The target is a PTS EIIB type-1 domain-containing protein from Streptomyces.

Target sequence: MPALSGEQDPGPASGEPGPDALAILRGVGGRENVTRLTHCFVRLRFRLSDPDATDLDALRAHPLVAFAVWQADELHIAPRRDLFRLFAELREALGAAGTP

Starting antibody Fv, numbered sequentially along each chain: VH: QVQLVQSGAEVKKPGASVKVSCKASGYTFTSNNMHWVRQAPGQGLEWIGYIGPGSGSTYYNQKFKNRVTMTRDTSTSTAYMELSRLRSEDTAVYYCARPTHSRKLPTPLIDIWGQGTTLTVSS VL: DIQMTQSPSSLSASVGDRVTITCKASQSVSLDDYHLLNWYQQKPGKAPKLLIYAASTLQSGVPSRFSGSGSGTDFTLTISPVQAEDFATYYCQQDRSYPLTFGAGTKLELK

The two are predicted to dock like this:
Amino acid sequence: MPALSGEQDPGPASGEPGPDALAILRGVGGRENVTRLTHCFVRLRFRLSDPDATDLDALRAHPLVAFAVWQADELHIAPRRDLFRLFAELREALGAAGTP
Amino acid sequence: QVQLVQSGAEVKKPGASVKVSCKASGYTFTSNNMHWVRQAPGQGLEWIGYIGPGSGSTYYNQKFKNRVTMTRDTSTSTAYMELSRLRSEDTAVYYCARPTHSRKLPTPLIDIWGQGTTLTVSS
Amino acid sequence: DIQMTQSPSSLSASVGDRVTITCKASQSVSLDDYHLLNWYQQKPGKAPKLLIYAASTLQSGVPSRFSGSGSGTDFTLTISPVQAEDFATYYCQQDRSYPLTFGAGTKLELK
Repeated sequence: MPALSGEQDPGPASGEPGPDALAILRGVGGRENVTRLTHCFVRLRFRLSDPDATDLDALRAHPLVAFAVWQADELHIAPRRDLFRLFAELREALGAAGTP
Repeated sequence: QVQLVQSGAEVKKPGASVKVSCKASGYTFTSNNMHWVRQAPGQGLEWIGYIGPGSGSTYYNQKFKNRVTMTRDTSTSTAYMELSRLRSEDTAVYYCARPTHSRKLPTPLIDIWGQGTTLTVSS
Repeated sequence: DIQMTQSPSSLSASVGDRVTITCKASQSVSLDDYHLLNWYQQKPGKAPKLLIYAASTLQSGVPSRFSGSGSGTDFTLTISPVQAEDFATYYCQQDRSYPLTFGAGTKLELK
């Protein structure tokens, strides 16, 4: 599966997702699978259109991920560090998907 | 009916390798990860790792990382686990096991097991 | 790694008895109100069979005489009343973090 069209884009430093954010997007089933992304102090919280497109084992195995669990129809992912940076990268990637 | 059928018993010398197979049926092979667990005689269960059969991605318990290789053949719906540089301590029954996943489950839940493959490692 | 300690290692019981098996984790296996602790039954020569997940939820097809409880680091499996088919070895298993780990088992024997 090709990554995002234009992944070789050498664009601005901000807004381009790093490899950890891309691994999280893959594990939640891709950008198109995410219908809502929020966070608390310790967790990213995803609502997804197809829960069967997730790979929770891969998320749990990722070195940056302390845990990944389903809770209350959301997929919760707690990174070991860099929560706010990861959220910003993910939000930019998800917003870019919605840009015309 | 989901079923995991494993290859037959093996007898090996120390230093050899073994490759155990696990043929899946009754579900889409690439939709669920495949875990491997072993049990030495009279002992408890020890998790070895898993393979994602669609992606081929693996994660190994650090204890086995340098000696285990997990592969699969999607055309035959078969997962494989190879353990190299065998020692007498590797004598065990080796199970493949498939988790069920659902958003109603907080994590994937191992609930379908193969019948086990007995490995004996002796001089 | 999270170590799982079961007690007792074995016990004897008669049909009709109430038995309790305990499992202690070296660190919490709970996230909020989720308890990532499973129980398996294994008979000789057979693969393990899932009985209980999330500490207290019975797997489909498991009789209600099996129950689980606990949180954090301390968990209990209760069988009441014990039936002839329940003589087996029972394992707890934590699913909080990799590597997945199991208790050493509790063998339930006919008195």

Every structure and outcome here is computed, and none is measured.

Does heavy-chain Y50R strengthen the binder's hold on the target? The tyrosine hydrogen-bonds to the backbone of target D57 and A58 and rests against D57 and A61.

Prediction: No, binding is expected to weaken, and the starting design remains the reference, meaning the best so far. The variant cannot be placed reliably on the target. A flexible arginine probably makes a poor substitute for a ring that both covers this helix and positions a hydroxyl.

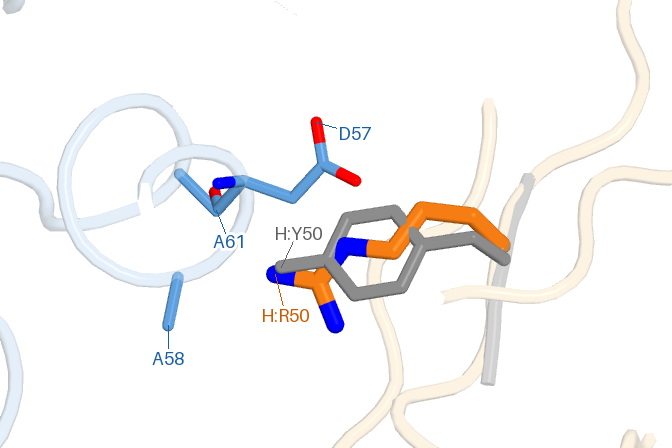
Heavy-chain Y50R overlaid on the earlier pose, with the old side chain gray, the new one orange, and target D57, A58 and A61 blue. In every panel, a dashed line is a polar contact in that particular model; a bond that most other predictions lack is treated as absent in the text.

What would you expect light-chain Y98F to do to binding, if anything? The tyrosine hydrogen-bonds to target D57 and touches R60 and A61.

Prediction: Probably strengthen it greatly, so this becomes the reference. Phenylalanine gives up the hydrogen bond but lies against target D57, R60 and A61. The ring seems to be the useful part, and in this setting the hydroxyl may not repay the cost of leaving water.

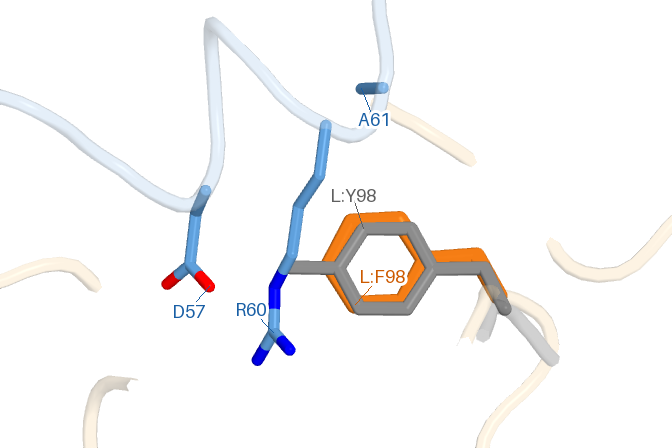
Light-chain Y98F with target D57, R60 and A61.

Hypothetically, would light-chain L31Y make binding worse or better? The leucine sits against target F67.

Prediction: Much worse. Tyrosine still touches F67, and light-chain Y34 gains contact with target V69 and a hydrogen bond to Q71. However, light-chain R96 loses its hydrogen bond to the backbone of target A66. In this design, fitting the larger ring may disturb its neighbors.

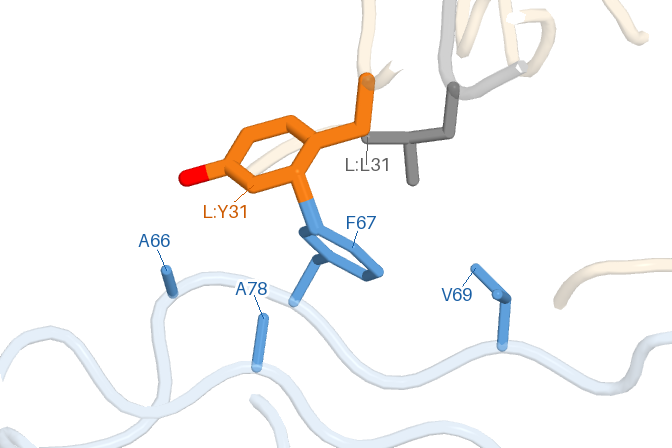
Light-chain L31Y with target A66, F67, V69 and A78.

Does heavy-chain P99N tighten the hold on the target? This proline, in the CDR-H3 loop, only grazes target D57.

Prediction: No, modelled binding gets much weaker, and no dependable pose emerges. So faint a contact hardly explains the loss. Asparagine may give up proline's rigidity without offering enough in return.

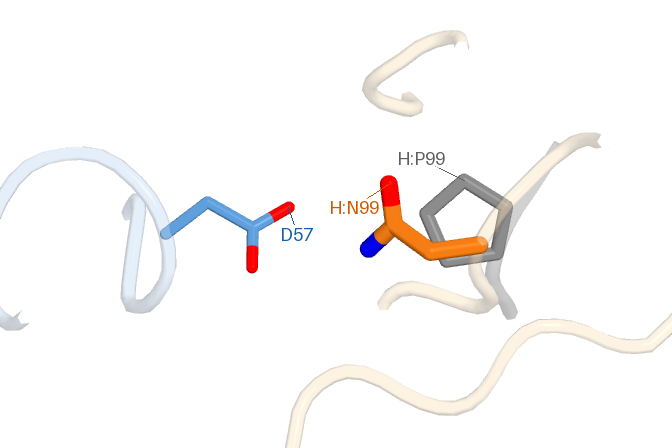
Heavy-chain P99N overlaid on the earlier pose, beside target D57.

What would you expect from heavy-chain N33S? This CDR-H1 asparagine hydrogen-bonds to target D55 and D57.

Prediction: Probably much weaker binding, with the binder's placement left uncertain. Serine can also donate a hydrogen bond, but it is likely too short to bridge both aspartates as the amide does.

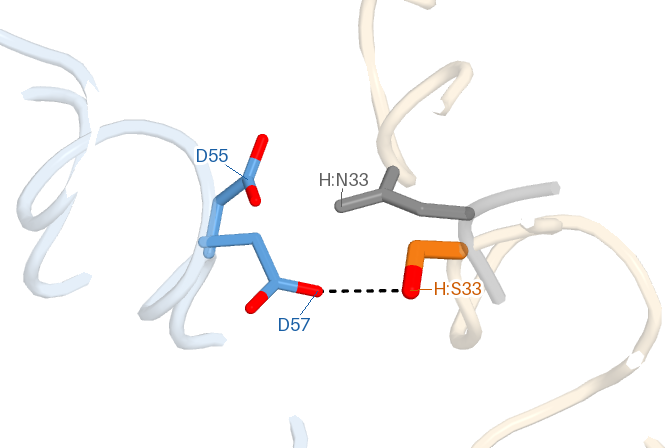
Heavy-chain N33S with target D55 and D57.

Would heavy-chain T107Y make this a worse binder or a better one? The threonine, in CDR-H3, leans on target R60.

Prediction: Far worse. The modelled complex is too uncertain to show new contacts. A plausible reason is that tyrosine's ring needs more room than the small threonine leaves.

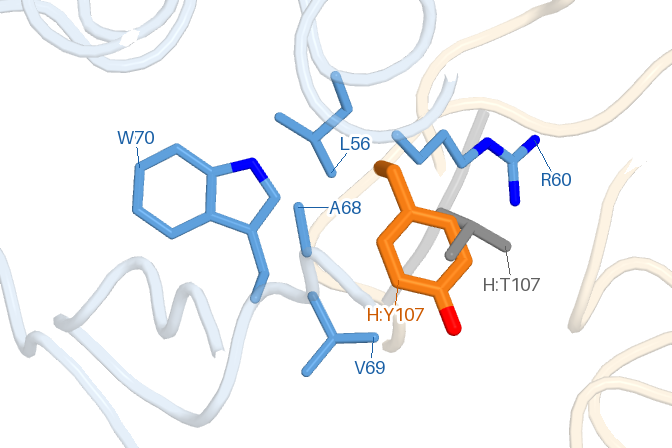
Heavy-chain T107Y overlaid on the earlier pose, among target L56, R60, A68, V69 and W70.

Does light-chain D32Y strengthen binding? This CDR-L1 aspartate forms a salt bridge with target R43.

Prediction: No, computed binding falls sharply, and no trustworthy pose is found. Tyrosine is bulky and neutral, so the missing charge pair is a likely cause, perhaps compounded by crowding.

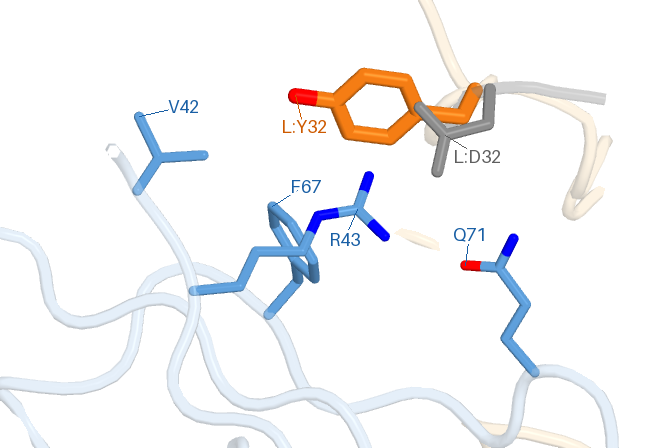
Light-chain D32Y overlaid on the earlier pose, with target V42, R43, F67 and Q71.

What, if anything, should heavy-chain P99R do to binding? The reference's proline makes only glancing contact with target D57.

Prediction: Probably strengthen it, and the change joins light-chain Y98F in the reference. Arginine lies along target D57 and forms a salt bridge with it. Light-chain L31 also reaches target V69, while heavy-chain T107 leaves target R60. The new charge pair apparently outweighs any repulsion from nearby R60.

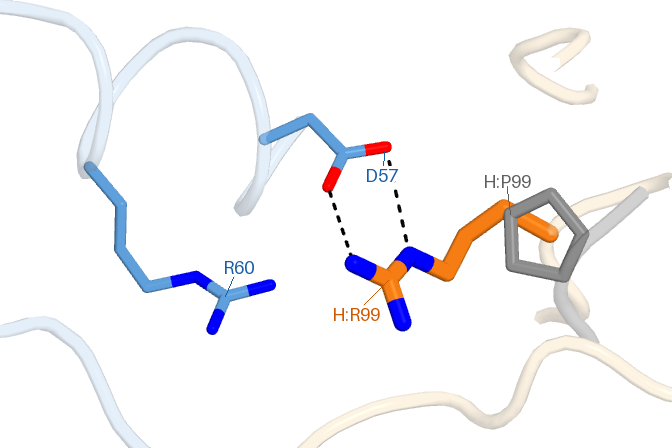
Heavy-chain P99R with target D57 and R60.

Hypothetically, is binding worse or better with heavy-chain P108W? This CDR-H3 proline nestles against target L56.

Prediction: Much worse, with no clear placement for the binder. Tryptophan may be too large for the spot, and removing proline could also loosen the loop's shape.

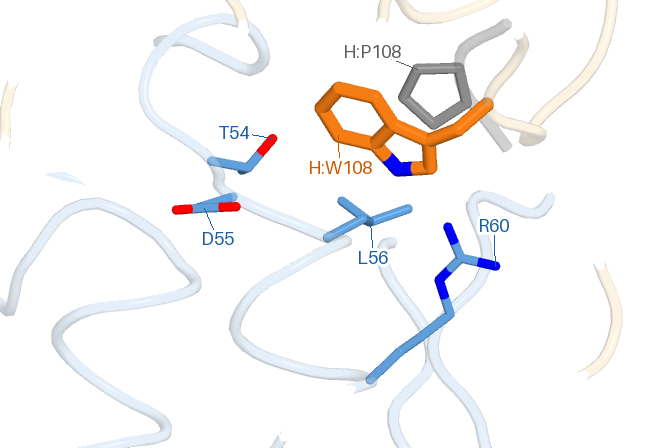
Heavy-chain P108W overlaid on the earlier pose, with target T54, D55, L56 and R60.

Does heavy-chain H35N give the binder a firmer grip? The histidine hydrogen-bonds to target D57.

Prediction: No, expected binding stays roughly where it was, and the reference keeps histidine. Asparagine makes no lasting target contact. Heavy-chain Y50 also loses its hydrogen bond to the backbone of target A58, and light-chain L31 parts from target V69. These losses seem tolerable, perhaps because D57 has other partners.

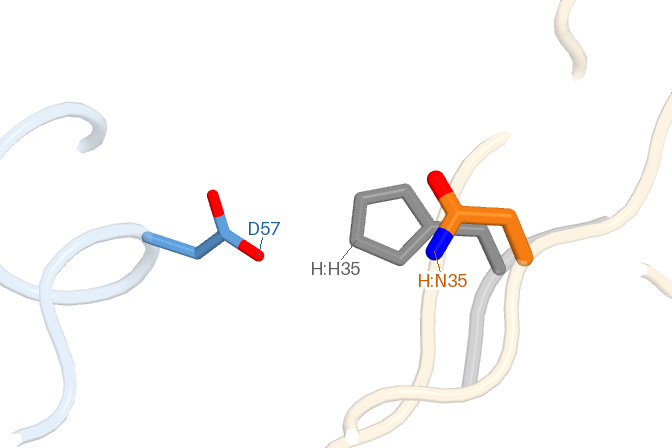
Heavy-chain H35N with target D57.

How would you expect light-chain D95Q to affect binding? This CDR-L3 aspartate holds target R60 through a salt bridge and a hydrogen bond from its own backbone.

Prediction: Probably weaken it greatly. Glutamine keeps the backbone hydrogen bond but loses the salt bridge, which points to the negative charge as the important feature.

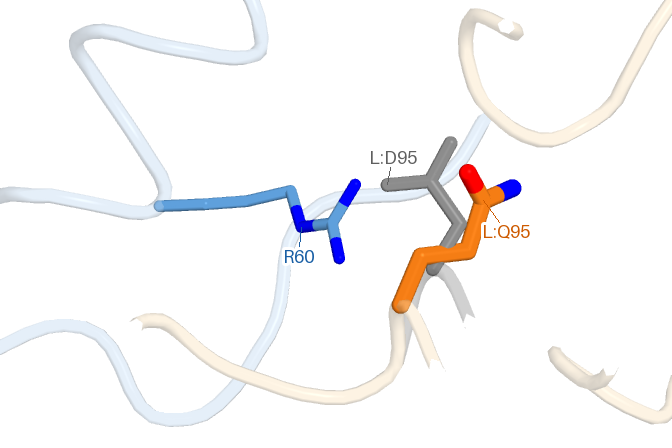
Light-chain D95Q with target R60.

Would light-chain L31Y make the current reference worse at binding or better? Here the leucine touches target F67 and V69.

Prediction: Better, and the variant becomes the reference. Tyrosine meets target F67 and A78. Heavy-chain T107 and light-chain Y34 also gain contact with F67, and Y34 reaches target V69. The same change fares badly in the earlier round, and the only sequence difference is heavy-chain P99R. That arginine may settle the binder in a way that accommodates the ring.

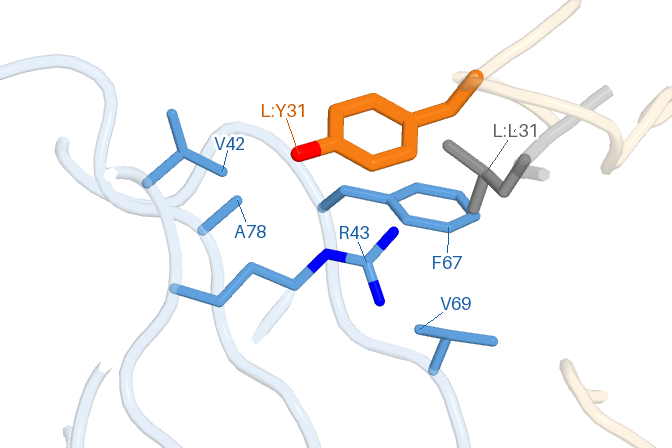
Light-chain L31Y with target V42, R43, F67, V69 and A78.

Does light-chain F98Y strengthen the hold on the target? The phenylalanine lies against target D57, R60 and A61.

Prediction: No, modelled binding is about the same, so phenylalanine stays. Tyrosine keeps those contacts and restores the hydrogen bond to D57. The contacts do not explain why phenylalanine's earlier advantage disappears, though heavy-chain R99 now shares D57 and may alter the hydroxyl's worth.

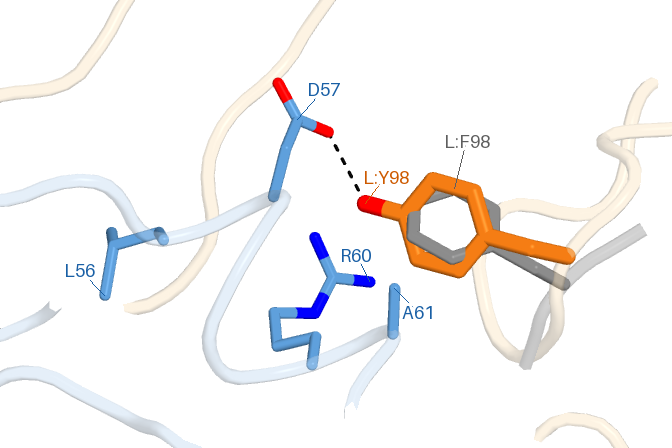
Light-chain F98Y with target L56, D57, R60 and A61.

What would you expect light-chain Y31A to do? The tyrosine contacts target F67 and A78.

Prediction: Probably weaken binding. Alanine still touches F67 but cannot reach A78. Heavy-chain T107 and light-chain Y34 and L36 all lose contact with target F67, suggesting that the ring now supports a cluster around it.

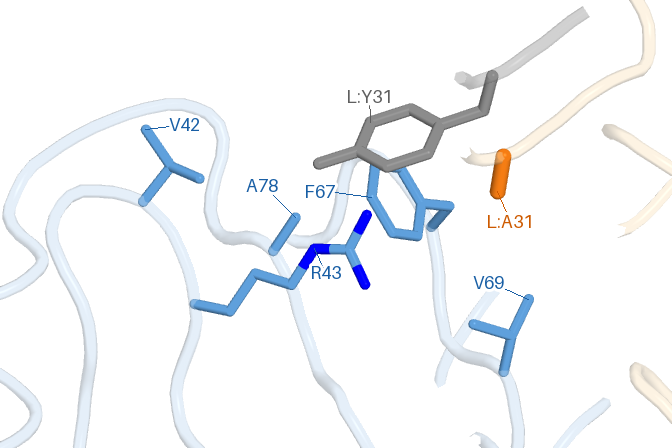
Light-chain Y31A with target V42, R43, F67, V69 and A78.

Hypothetically, would heavy-chain P106L make binding worse or better? The proline's backbone hydrogen-bonds to the backbone of target W70.

Prediction: Worse. The binder shifts, and leucine touches target P51 and W70 without that hydrogen bond. Heavy-chain R103 loses both of those target residues, and heavy-chain T107 loses target F67. New contacts, from heavy-chain Y50 to target A61 and light-chain Y31 to target V69, apparently do not make up for the disturbed loop.

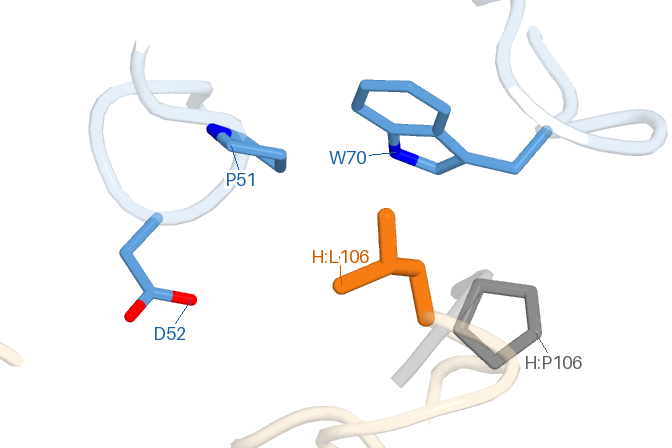
Heavy-chain P106L with target P51, D52 and W70, the old binder overlaid on the new pose.

Does heavy-chain R99D strengthen binding? The arginine rests on target D57 and forms a salt bridge with it, close to target R60.

Prediction: No, binding is expected to be far weaker, and the pose becomes unreliable. Although target R60 might attract an aspartate, repulsion from D57 probably dominates. Of the residues tried here, the positively charged one fares best.

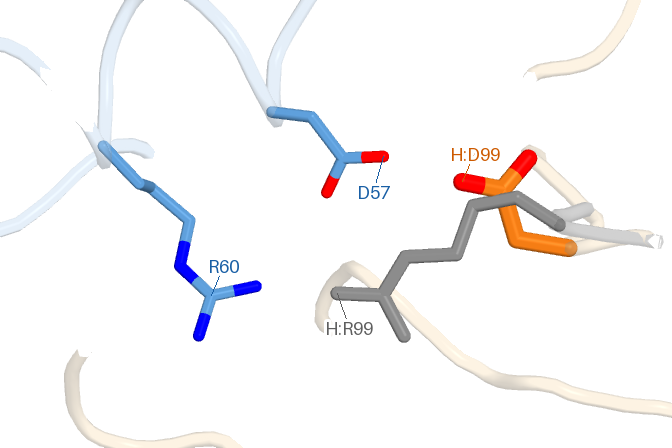
Heavy-chain R99D overlaid on the earlier pose, with target D57 and R60.

What effect, if any, would you expect from heavy-chain P106W? The proline shares a backbone-to-backbone hydrogen bond with target W70.

Prediction: Probably weaker binding. Tryptophan covers target P51 and W70, but the hydrogen bond goes, as do the contacts of heavy-chain R103 with those residues and of heavy-chain T107 with target F67. Light-chain Y31 and Y34 gain target V69 and W70 respectively, and light-chain D32 hydrogen-bonds to target Q71. As with leucine, the larger side chain seems to displace R103 and spoil the backbone pairing.

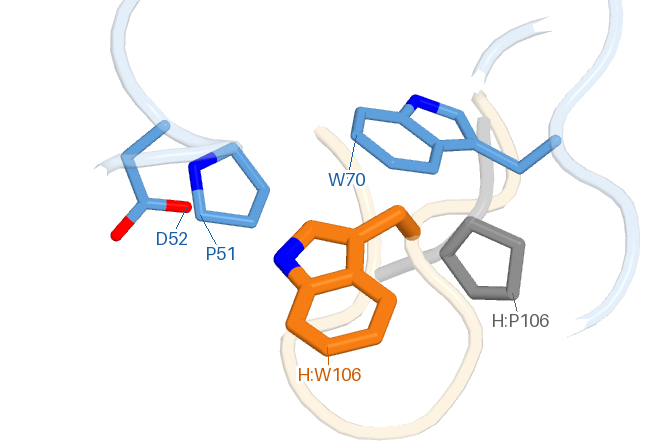
Heavy-chain P106W with target P51, D52 and W70, the old binder overlaid on the new pose.

Which design is best overall?

It carries heavy-chain P99R with light-chain L31Y and Y98F, and is predicted to bind far better than the start, through a confidently modelled interface.

Final sequence: VH: QVQLVQSGAEVKKPGASVKVSCKASGYTFTSNNMHWVRQAPGQGLEWIGYIGPGSGSTYYNQKFKNRVTMTRDTSTSTAYMELSRLRSEDTAVYYCARRTHSRKLPTPLIDIWGQGTTLTVSS VL: DIQMTQSPSSLSASVGDRVTITCKASQSVSYDDYHLLNWYQQKPGKAPKLLIYAASTLQSGVPSRFSGSGSGTDFTLTISPVQAEDFATYYCQQDRSFPLTFGAGTKLELK

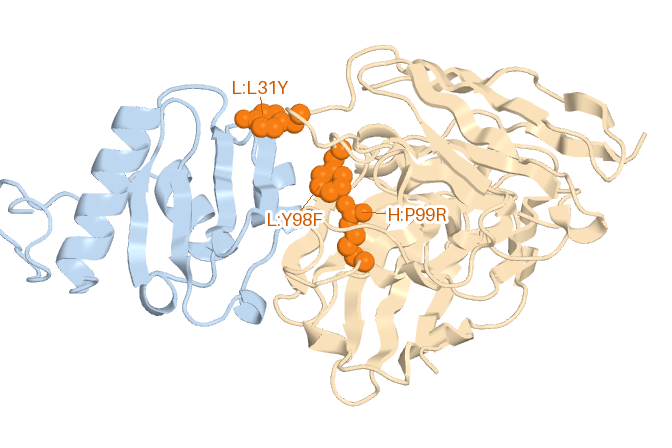
The whole final complex, with the target pale blue, the binder pale orange, and side chains that differ from the start as orange spheres.

What does this target want from a binder?

The predictions favor matched charges: arginine at heavy-chain 99 for target D57, and aspartates at light-chain 32 and 95 for target R43 and R60 respectively. They also favor the amide of heavy-chain N33 between target D55 and D57, and heavy-chain Y50 against the adjoining helix. Heavy-chain H35 appears less essential.

For packing, they favor a ring at light-chain 98, where phenylalanine matches or beats tyrosine. Tyrosine at light-chain 31 suits target F67 and A78, but helps only in the design carrying heavy-chain R99, so a change's value can depend on the rest of the binder.

In CDR-H3, they favor compact residues: heavy-chain P106 pairing with the backbone of target W70, heavy-chain T107 beside target F67 and V69, and heavy-chain P108 against target L56. They argue against adding bulk along that stretch, neutralizing the charge pairs above, or facing target D57 with another acid.